The starting design is a 63-residue minibinder that lays two helices against a largely helical face of its target, L-2-amino-thiazoline-4-carboxylic acid hydrolase from Desulfovibrionales. Every structure and binding effect described here is computed rather than measured.

Target: MIAARTAQAGLVARIWNSLLENMSPESAKKILTAAIQADAMTAGQAFARQAPHGPTLEHFATILERWKEDDALTIRDVRLAASTLTFTVTDCAYARAYAGMGLNPELGFILSCARDEPFANGYSPCLSMRRSQTIMQDHPCCQFTFTWRE

Starting design: NDDDDDDDDEKKFKLLAKLIVKFLQENQEIDKNYGNSPDLPKAFKELFQEADEELKKLFKKFN

Predicted starting complex, target first:
Amino acid sequence: MIAARTAQAGLVARIWNSLLENMSPESAKKILTAAIQADAMTAGQAFARQAPHGPTLEHFATILERWKEDDALTIRDVRLAASTLTFTVTDCAYARAYAGMGLNPELGFILSCARDEPFANGYSPCLSMRRSQTIMQDHPCCQFTFTWRE
Amino acid sequence: NDDDDDDDDEKKFKLLAKLIVKFLQENQEIDKNYGNSPDLPKAFKELFQEADEELKKLFKKFN
Repeated sequence: MIAARTAQAGLVARIWNSLLENMSPESAKKILTAAIQADAMTAGQAFARQAPHGPTLEHFATILERWKEDDALTIRDVRLAASTLTFTVTDCAYARAYAGMGLNPELGFILSCARDEPFANGYSPCLSMRRSQTIMQDHPCCQFTFTWRE
Repeated sequence: NDDDDDDDDEKKFKLLAKLIVKFLQENQEIDKNYGNSPDLPKAFKELFQEADEELKKLFKKFN
């Protein structure tokens, strides 16, 4: 776990520096973000294919068990309603690992937090995400709302 | 959009993004395949060197 998270952050940091040698920070951010989003969208689509009766909010909510694995995220106050899934992340091992490495917080957000909305979009065009704050940006928690709209 | 230089920049953007996705996927595969192997750090180091080289080659092509 530690080696993989360190390696991924190290890889991204090297790519970032190479992009900055050849383009503006704005362009570098766009390219890196696009790559992360594409990877996350593909993962969301793969998760949707695992749904036994097709994509639903109830099936999507089962992803939280995977997100909690190995204490990567501590998740509280899970509420699944007819069209919304809300919960609070009170601890994020990714944020701690990246802080321990001295990783640029903007890169930490791109590498990890920026995946969440594309993952939901890849899962279903009916699914959207809103997040009001993140631990990665030095807030006490991450507050998630996923909304299913037909 | 026939004469738009943005088409060339968009092609470069897509090539770079695709290459980066490749590296992210290779990083994930190394982690999955090597697990607790003592060779894990070396495998990541080789990926990092590959990433440096491939990016340098692609930027040389752009110029």

The binder's first helix presents a mostly hydrophobic stripe, with L16 against target L19 and I31, I20 against target I15 and A35, and L24 against target I36. On the second helix, D52 forms a salt bridge with target R14, while L55 and F59 cover the surface beyond it. Each step applies several changes to the template, meaning the best design so far.

Step 1 is F13E+N27F+F48A. In the template, F13 lies against target K30, I31 and A34, N27 against target Q8 and L11, and F48 across target A7, G10, L11 and R14. In the prediction, these changes render the binder stickier toward the target, and the result becomes the template. E13 forms a salt bridge with target K30, F27 spreads over target A4, A7, Q8 and L11, and A48 touches only target R14. The target's small alanines plausibly leave room for a flat ring, though no single change can take the credit.

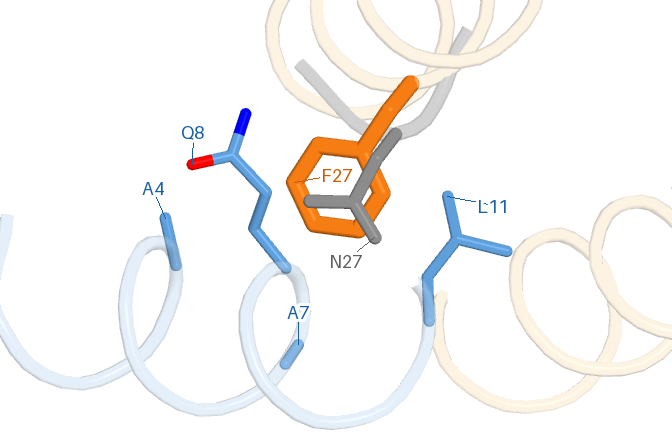
N27F beside target A4, A7, Q8 and L11, with the old side chain gray, the new one orange and target residues blue. The close-ups each come from a single predicted structure, whose polar contacts are dashed; the text counts only contacts that most of the models share.

Step 2 is D9K+A17Y+L40Y. Binder A17 rests on target A35, while D9 and L40 make no lasting contact. With these changes in place, predicted binding is weaker than for the template, which is kept. Y17 reaches target A34, A35 and A38, and Y40 meets target A7, but E13 lies less closely against target K30. The added bulk may shift how the helices sit.

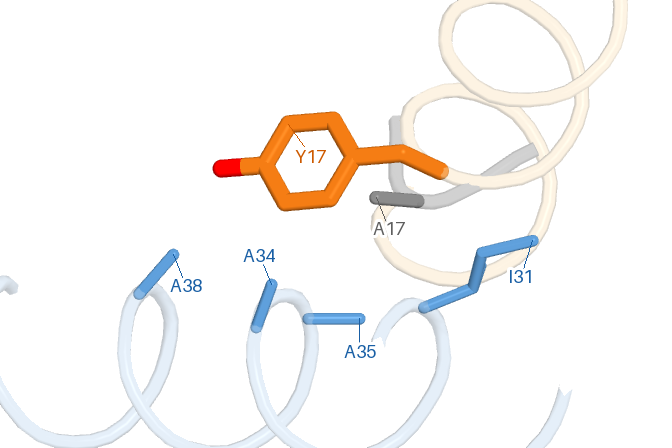
A17Y beside target I31, A34, A35 and A38.

Step 3 is E13A+V21H+F27Y+F59Y. E13 pairs with target K30, V21 touches target A35, F27 covers the patch around target A7, and F59 meets target L19, N22 and M23. The modelled interface after these changes is plausibly less stable, so they are dropped. The K30 salt bridge to the target disappears, and H21 extends to target A38 and D39. Both tyrosines gain hydrogen bonds, but Y59 leaves target L19 and M23, suggesting that new polar contacts do not repay lost hydrophobic ones.

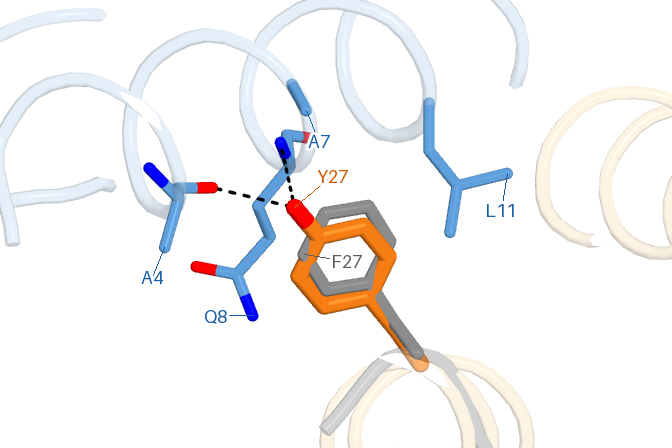
F27Y beside target A4, A7, Q8 and L11.

Step 4 is E13L+L16H+A48Y+D52R. E13 and L16 flank target I31, while A48 and D52 both meet target R14. Introducing these changes greatly lowers the binder's predicted affinity, and the template stands. No reliable placement emerges, so contacts cannot explain the result. On chemical grounds, R52 may repel target R14, and histidine may suit a hydrophobic site less well than leucine.

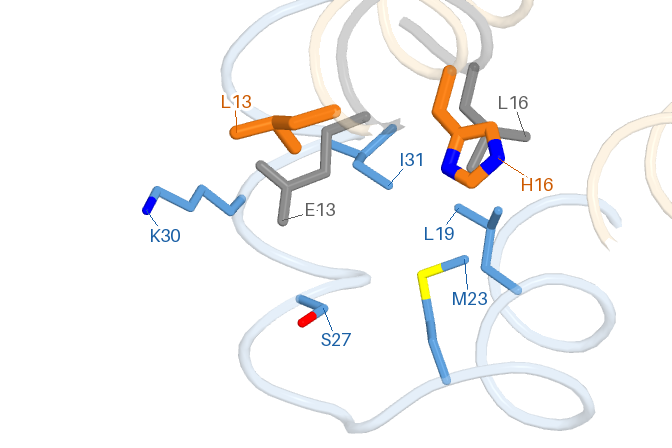
E13L+L16H beside target L19, M23, S27, K30 and I31.

Step 5 is D9K+A48G+Q49E+N63Q. A48 rests against target R14, Q49 grazes it, and D9 and N63 have no regular partner on the target. Relative to the template, this set seems to favor complex formation in the model, and all four changes carry forward. The backbone of G48 now hydrogen bonds to target R14, E49 still only grazes that arginine, and K9 brushes target S27. Removing a side chain may let the arginine approach the helix, with the nearby negative charge perhaps helping.

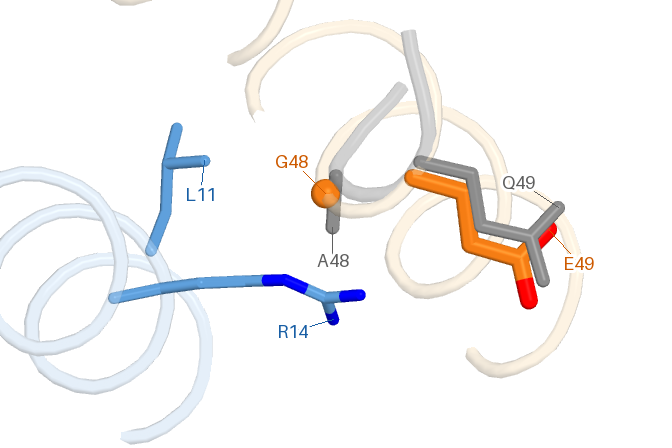
A48G+Q49E beside target L11 and R14.

Step 6 is V21F+E49L+F59T. V21 touches target A35, E49 skirts target R14, and F59 covers target L19, N22 and M23. As modelled, the changes make the binder much less sticky, and they are discarded. F21 adds target A38 and D39, but T59 keeps only target N22, and binder L16, F23 and L47 each lose a hydrophobic contact. Threonine is probably too small and polar to replace the ring.

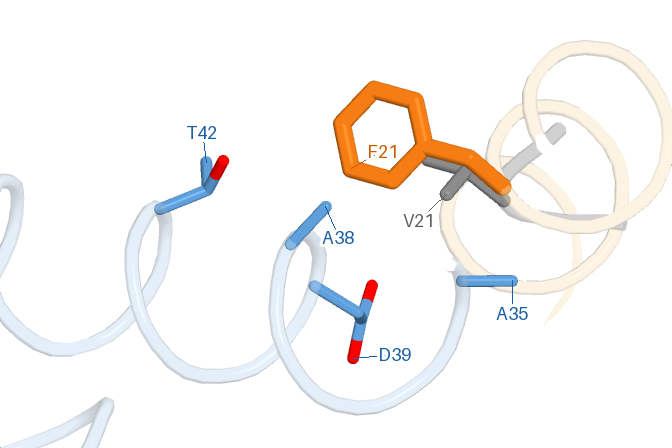
V21F beside target A35, A38, D39 and T42.

Step 7 is L16M+E49R+D52E+F59R. L16 and F59 share target L19, while D52 pairs with target R14 and E49 lies at its edge. With this set in place, computed binding is far weaker than for the template. M16 trades target L19 for M23, and R59 touches only target N22. E52 keeps the salt bridge, but G48 loses its hydrogen bond. Uncovering target L19 and putting a positive charge near target R14 are both plausible costs.

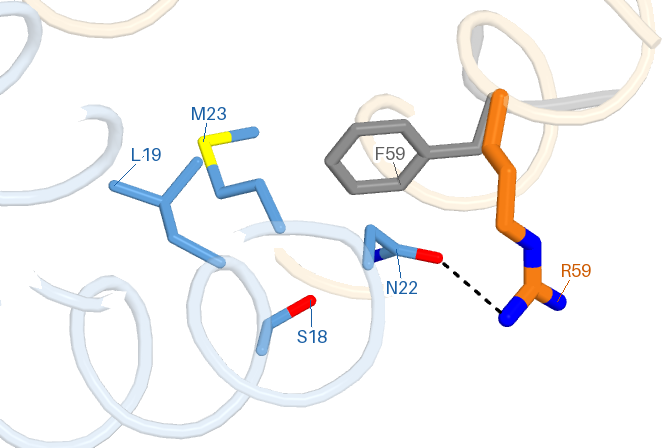
F59R beside target S18, L19, N22 and M23.

Step 8 is E10R+E13D+A17Y+F44L. E10 has no consistent contact, E13 pairs with target K30, A17 touches target A35, and F44 touches target A7. The predicted interface is plausibly less stable afterward, so the template stays. D13 loses the salt bridge, L44 hardly reaches target A7, and Y17 spreads over target A34, A35 and A38. A17Y has now accompanied two setbacks, hinting that this position suits a small residue.

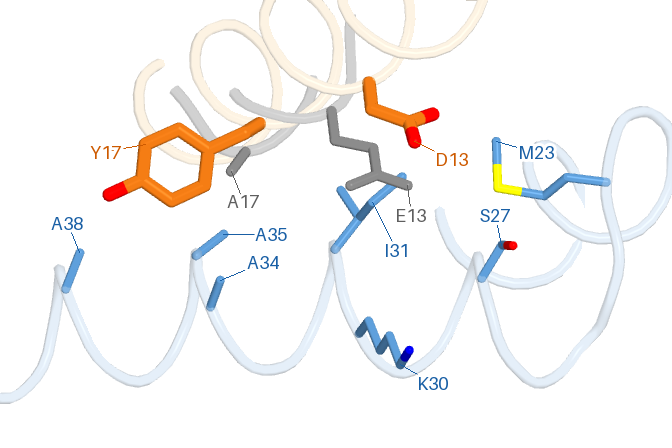
A17Y+E13D beside target K30, I31, A34, A35 and A38.

Step 9 is D5E+E13D+D31Q. D5 has no stable contact, E13 meets target K30 and I31, and D31 brushes target A4. Introducing these changes keeps the predicted affinity about the same, and the template is retained. The shorter D13 touches target I31 but makes no salt bridge, while E5 and Q31 gain nothing. That bridge therefore seems dispensable. L16 also slips off target L19, and F27 off target A4, so those losses need not be costly in themselves.

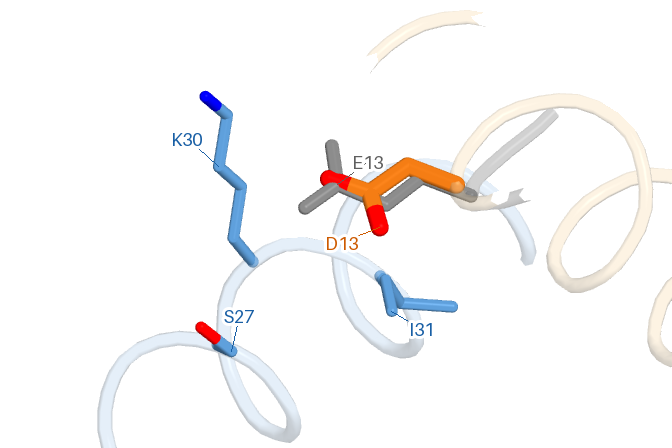
E13D beside target S27, K30 and I31.

Step 10 is Q25Y+F27Y+D31F. F27 covers target A4, A7, Q8 and L11, while Q25 and D31 lightly touch target D39 and A4, respectively. The computation has these changes leaving the binder far less sticky than the template. Y25 finds no partner, Y27 hydrogen bonds to the backbone of target A4, and F31 settles against target A4 and A7. The contacts do not readily explain so large a drop, although taking a hydroxyl out of water can cost more than its hydrogen bond returns.

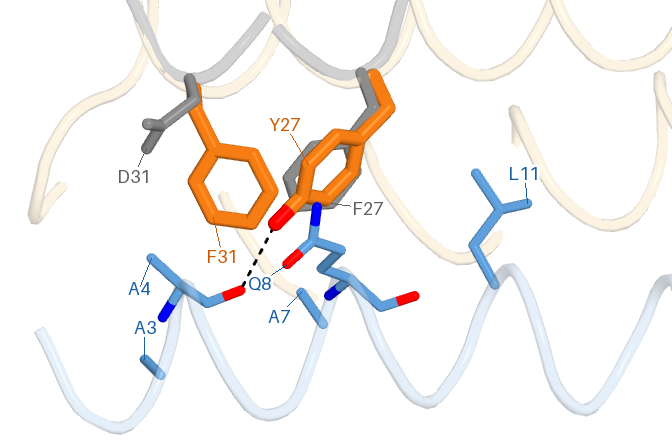
F27Y+D31F beside target A3, A4, A7, Q8 and L11.

Step 11 is F23Y+D31K+E49K. F23 leans on target I15, while D31 and E49 graze target A4 and R14, respectively. With these in place, binding is expected to be much weaker than for the template. Y23 leaves target I15 and only skims target L11, which L47 no longer touches. K31 meets target A4. The hydroxyl may fit poorly among hydrophobic residues, and K49 may repel target R14.

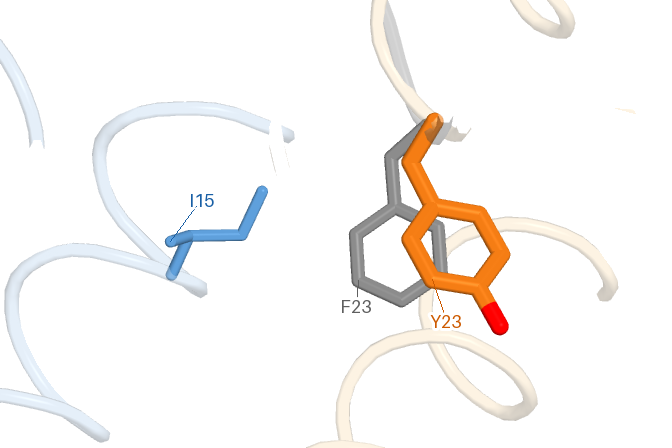
F23Y beside target I15.

Step 12 is E13D+F23N+D52M+F59Y. E13 and D52 pair with target K30 and R14, respectively, F23 touches target I15, and F59 spans target L19, N22 and M23. The resulting interface is plausibly far less stable than the template's in the model. Both salt bridges vanish, N23 leaves target I15, and Y59 gives up target M23 while hydrogen bonding to target S18 and L19. Since E13D is tolerated in step 9, the other changes are likelier causes.

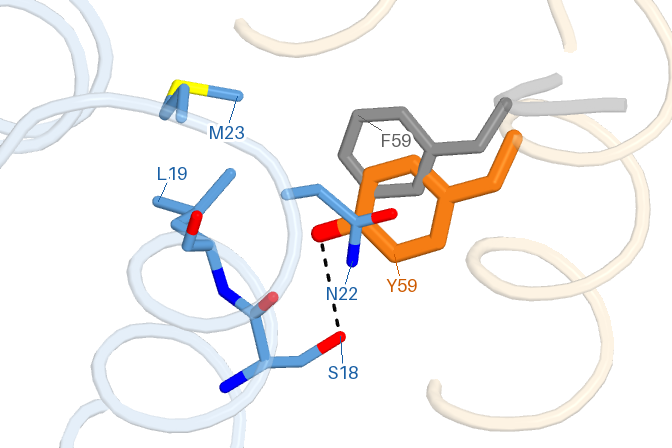
F59Y beside target S18, L19, N22 and M23.

Step 13 is L16F+A17S+F27R. L16 touches target L19 and I31, A17 touches target A35, and F27 stretches from target A4 to L11. Introducing this set sharply lowers the computed affinity, and it is set aside. F16 adds target M23 and S17 hydrogen bonds to the backbone of target I31, but R27 retains only target L11. A flexible, charged side chain is probably a poor cover for this mostly nonpolar patch.

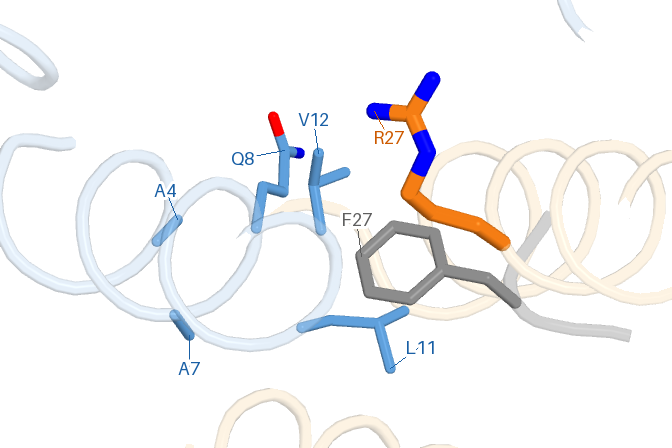
F27R beside target A4, A7, Q8, L11 and V12.

Step 14 is F27Y+D52P+F59Y. The two phenylalanines cover the patches around target A7 and L19, and D52 pairs with target R14 between them. Relative to the template, the changes are predicted to strongly disfavor complex formation. Y27 hydrogen bonds to target A4 but leaves target L11, and Y59 leaves target L19. Target R14 loses both its salt bridge and its bond to G48. Proline lacks a charge and a backbone amide hydrogen, so it may also distort the helix.

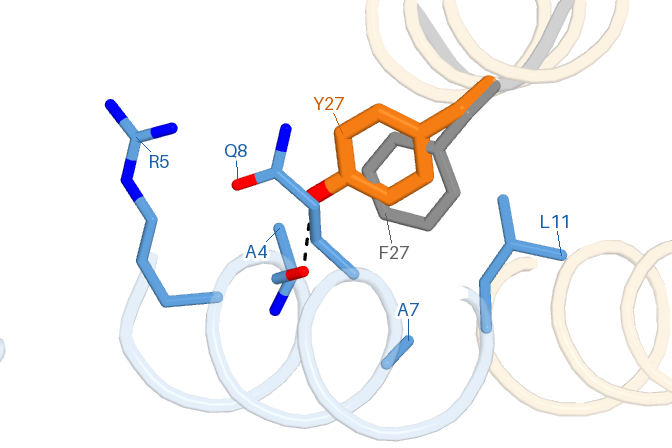
F27Y beside target A4, R5, A7, Q8 and L11.

Step 15 is Q25H+F27L+D31S+G48I. Q25 grazes target D39, D31 grazes target A4, F27 covers the patch around target A7, and G48 hydrogen bonds to target R14. In the model, the binder becomes much less sticky than the template. L27 loses target A4, and I48 touches target L11 and R14 without the hydrogen bond. F23 and L47 also lose their hydrophobic contacts. A branched side chain at position 48 may wedge the surfaces apart.

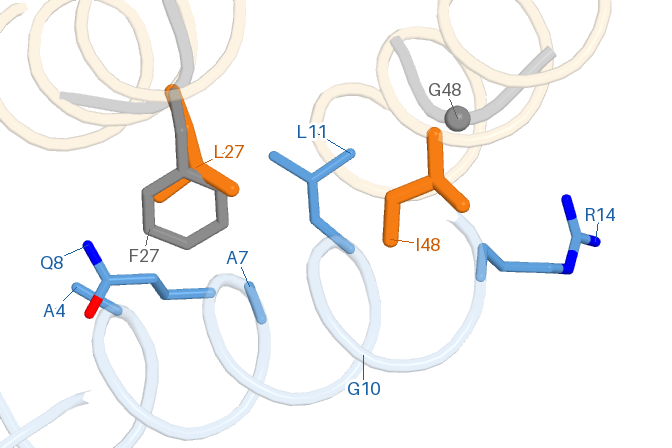
F27L+G48I beside target A4, A7, Q8, G10, L11 and R14.

Step 16 is E13N+F27L+D52P+L55P. E13 and D52 hold the salt bridges to target K30 and R14, F27 spans target A4 to L11, and L55 rests on target I15. With these changes made, predicted binding is far weaker than for the template. The complex cannot be modelled with confidence, leaving no contacts to interpret. Two prolines about a turn apart probably disrupt the second helix.

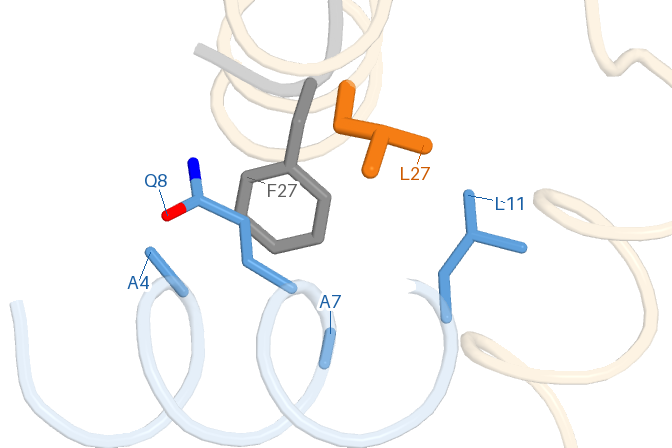
F27L beside target A4, A7, Q8 and L11.

Step 17 is E13L+F27L+D52E. E13 pairs with target K30, F27 covers target A4, A7, Q8 and L11, and D52 pairs with target R14. The computed interface is plausibly much less stable, so the template holds. L13 keeps touching target K30 without a salt bridge, and L27 falls short of target A4. E52 preserves its salt bridge, but G48 loses its hydrogen bond, as in step 7. The longer acid may hold target R14 in a less useful position.

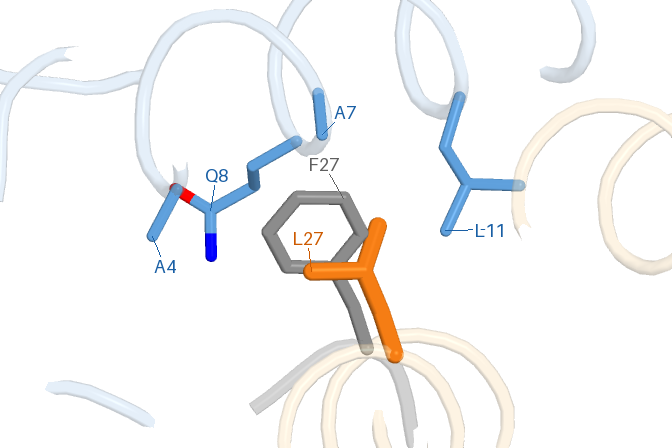
F27L with target A4, A7, Q8 and L11.

Step 18 is Q25M+Q28F+E49D+L55F. Q28 hydrogen bonds to target D39, which Q25 grazes, while E49 skirts target R14 and L55 touches target I15. Relative to the template, this set seems to strongly disfavor complex formation in the prediction, and it is not kept. F28 cannot make the hydrogen bond, though D49 gains a salt bridge with target R14. F55 stays on target I15 while F23 loses it, so the larger ring may crowd its neighbor.

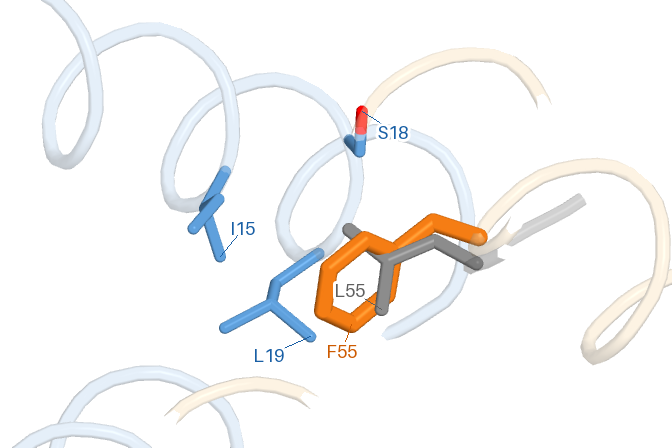
L55F beside target I15, S18 and L19.

The best design overall is the template from step 5, carrying D9K+F13E+N27F+F48G+Q49E+N63Q relative to the start. It is predicted to bind better than the starting design, and its interface is modelled with confidence.

Final design: NDDDDDDDKEKKEKLLAKLIVKFLQEFQEIDKNYGNSPDLPKAFKELGEEADEELKKLFKKFQ

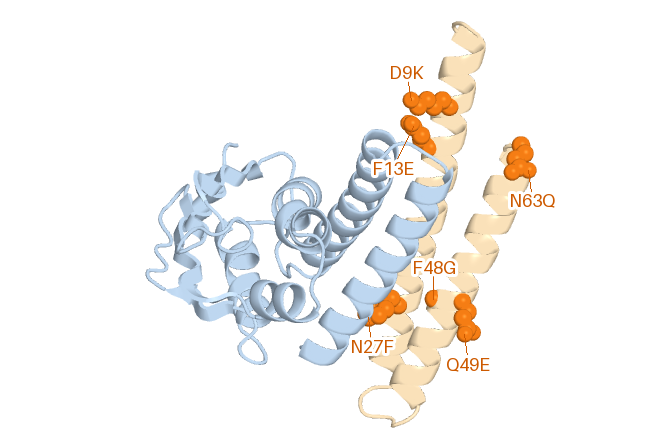
The final complex, with the target pale blue, the binder pale orange and the side chains that differ from the start as orange spheres.

Because the changes always come in groups, preferences at single positions remain inferences. The predictions favor a hydrophobic stripe with phenylalanine at both ends: F27 over target A4, A7, Q8 and L11, and F59 over target L19, N22 and M23. Binder L16, I20, V21, F23, L24, F44, L47 and L55 fill out that surface, with a small alanine at position 17. Around target R14, they favor aspartate at binder position 52, glycine at 48 and perhaps glutamate at 49. Q28 supplies a hydrogen bond to target D39, while position 13 appears to accept either acid.

The predictions argue against replacing F23, F27 or F59, even with tyrosine, and against bulk at positions 17 and 48, positive charge near target R14, and proline in the second helix. They tend to favor keeping the hydrophobic surface snug and target R14 engaged over collecting extra contacts at the edges.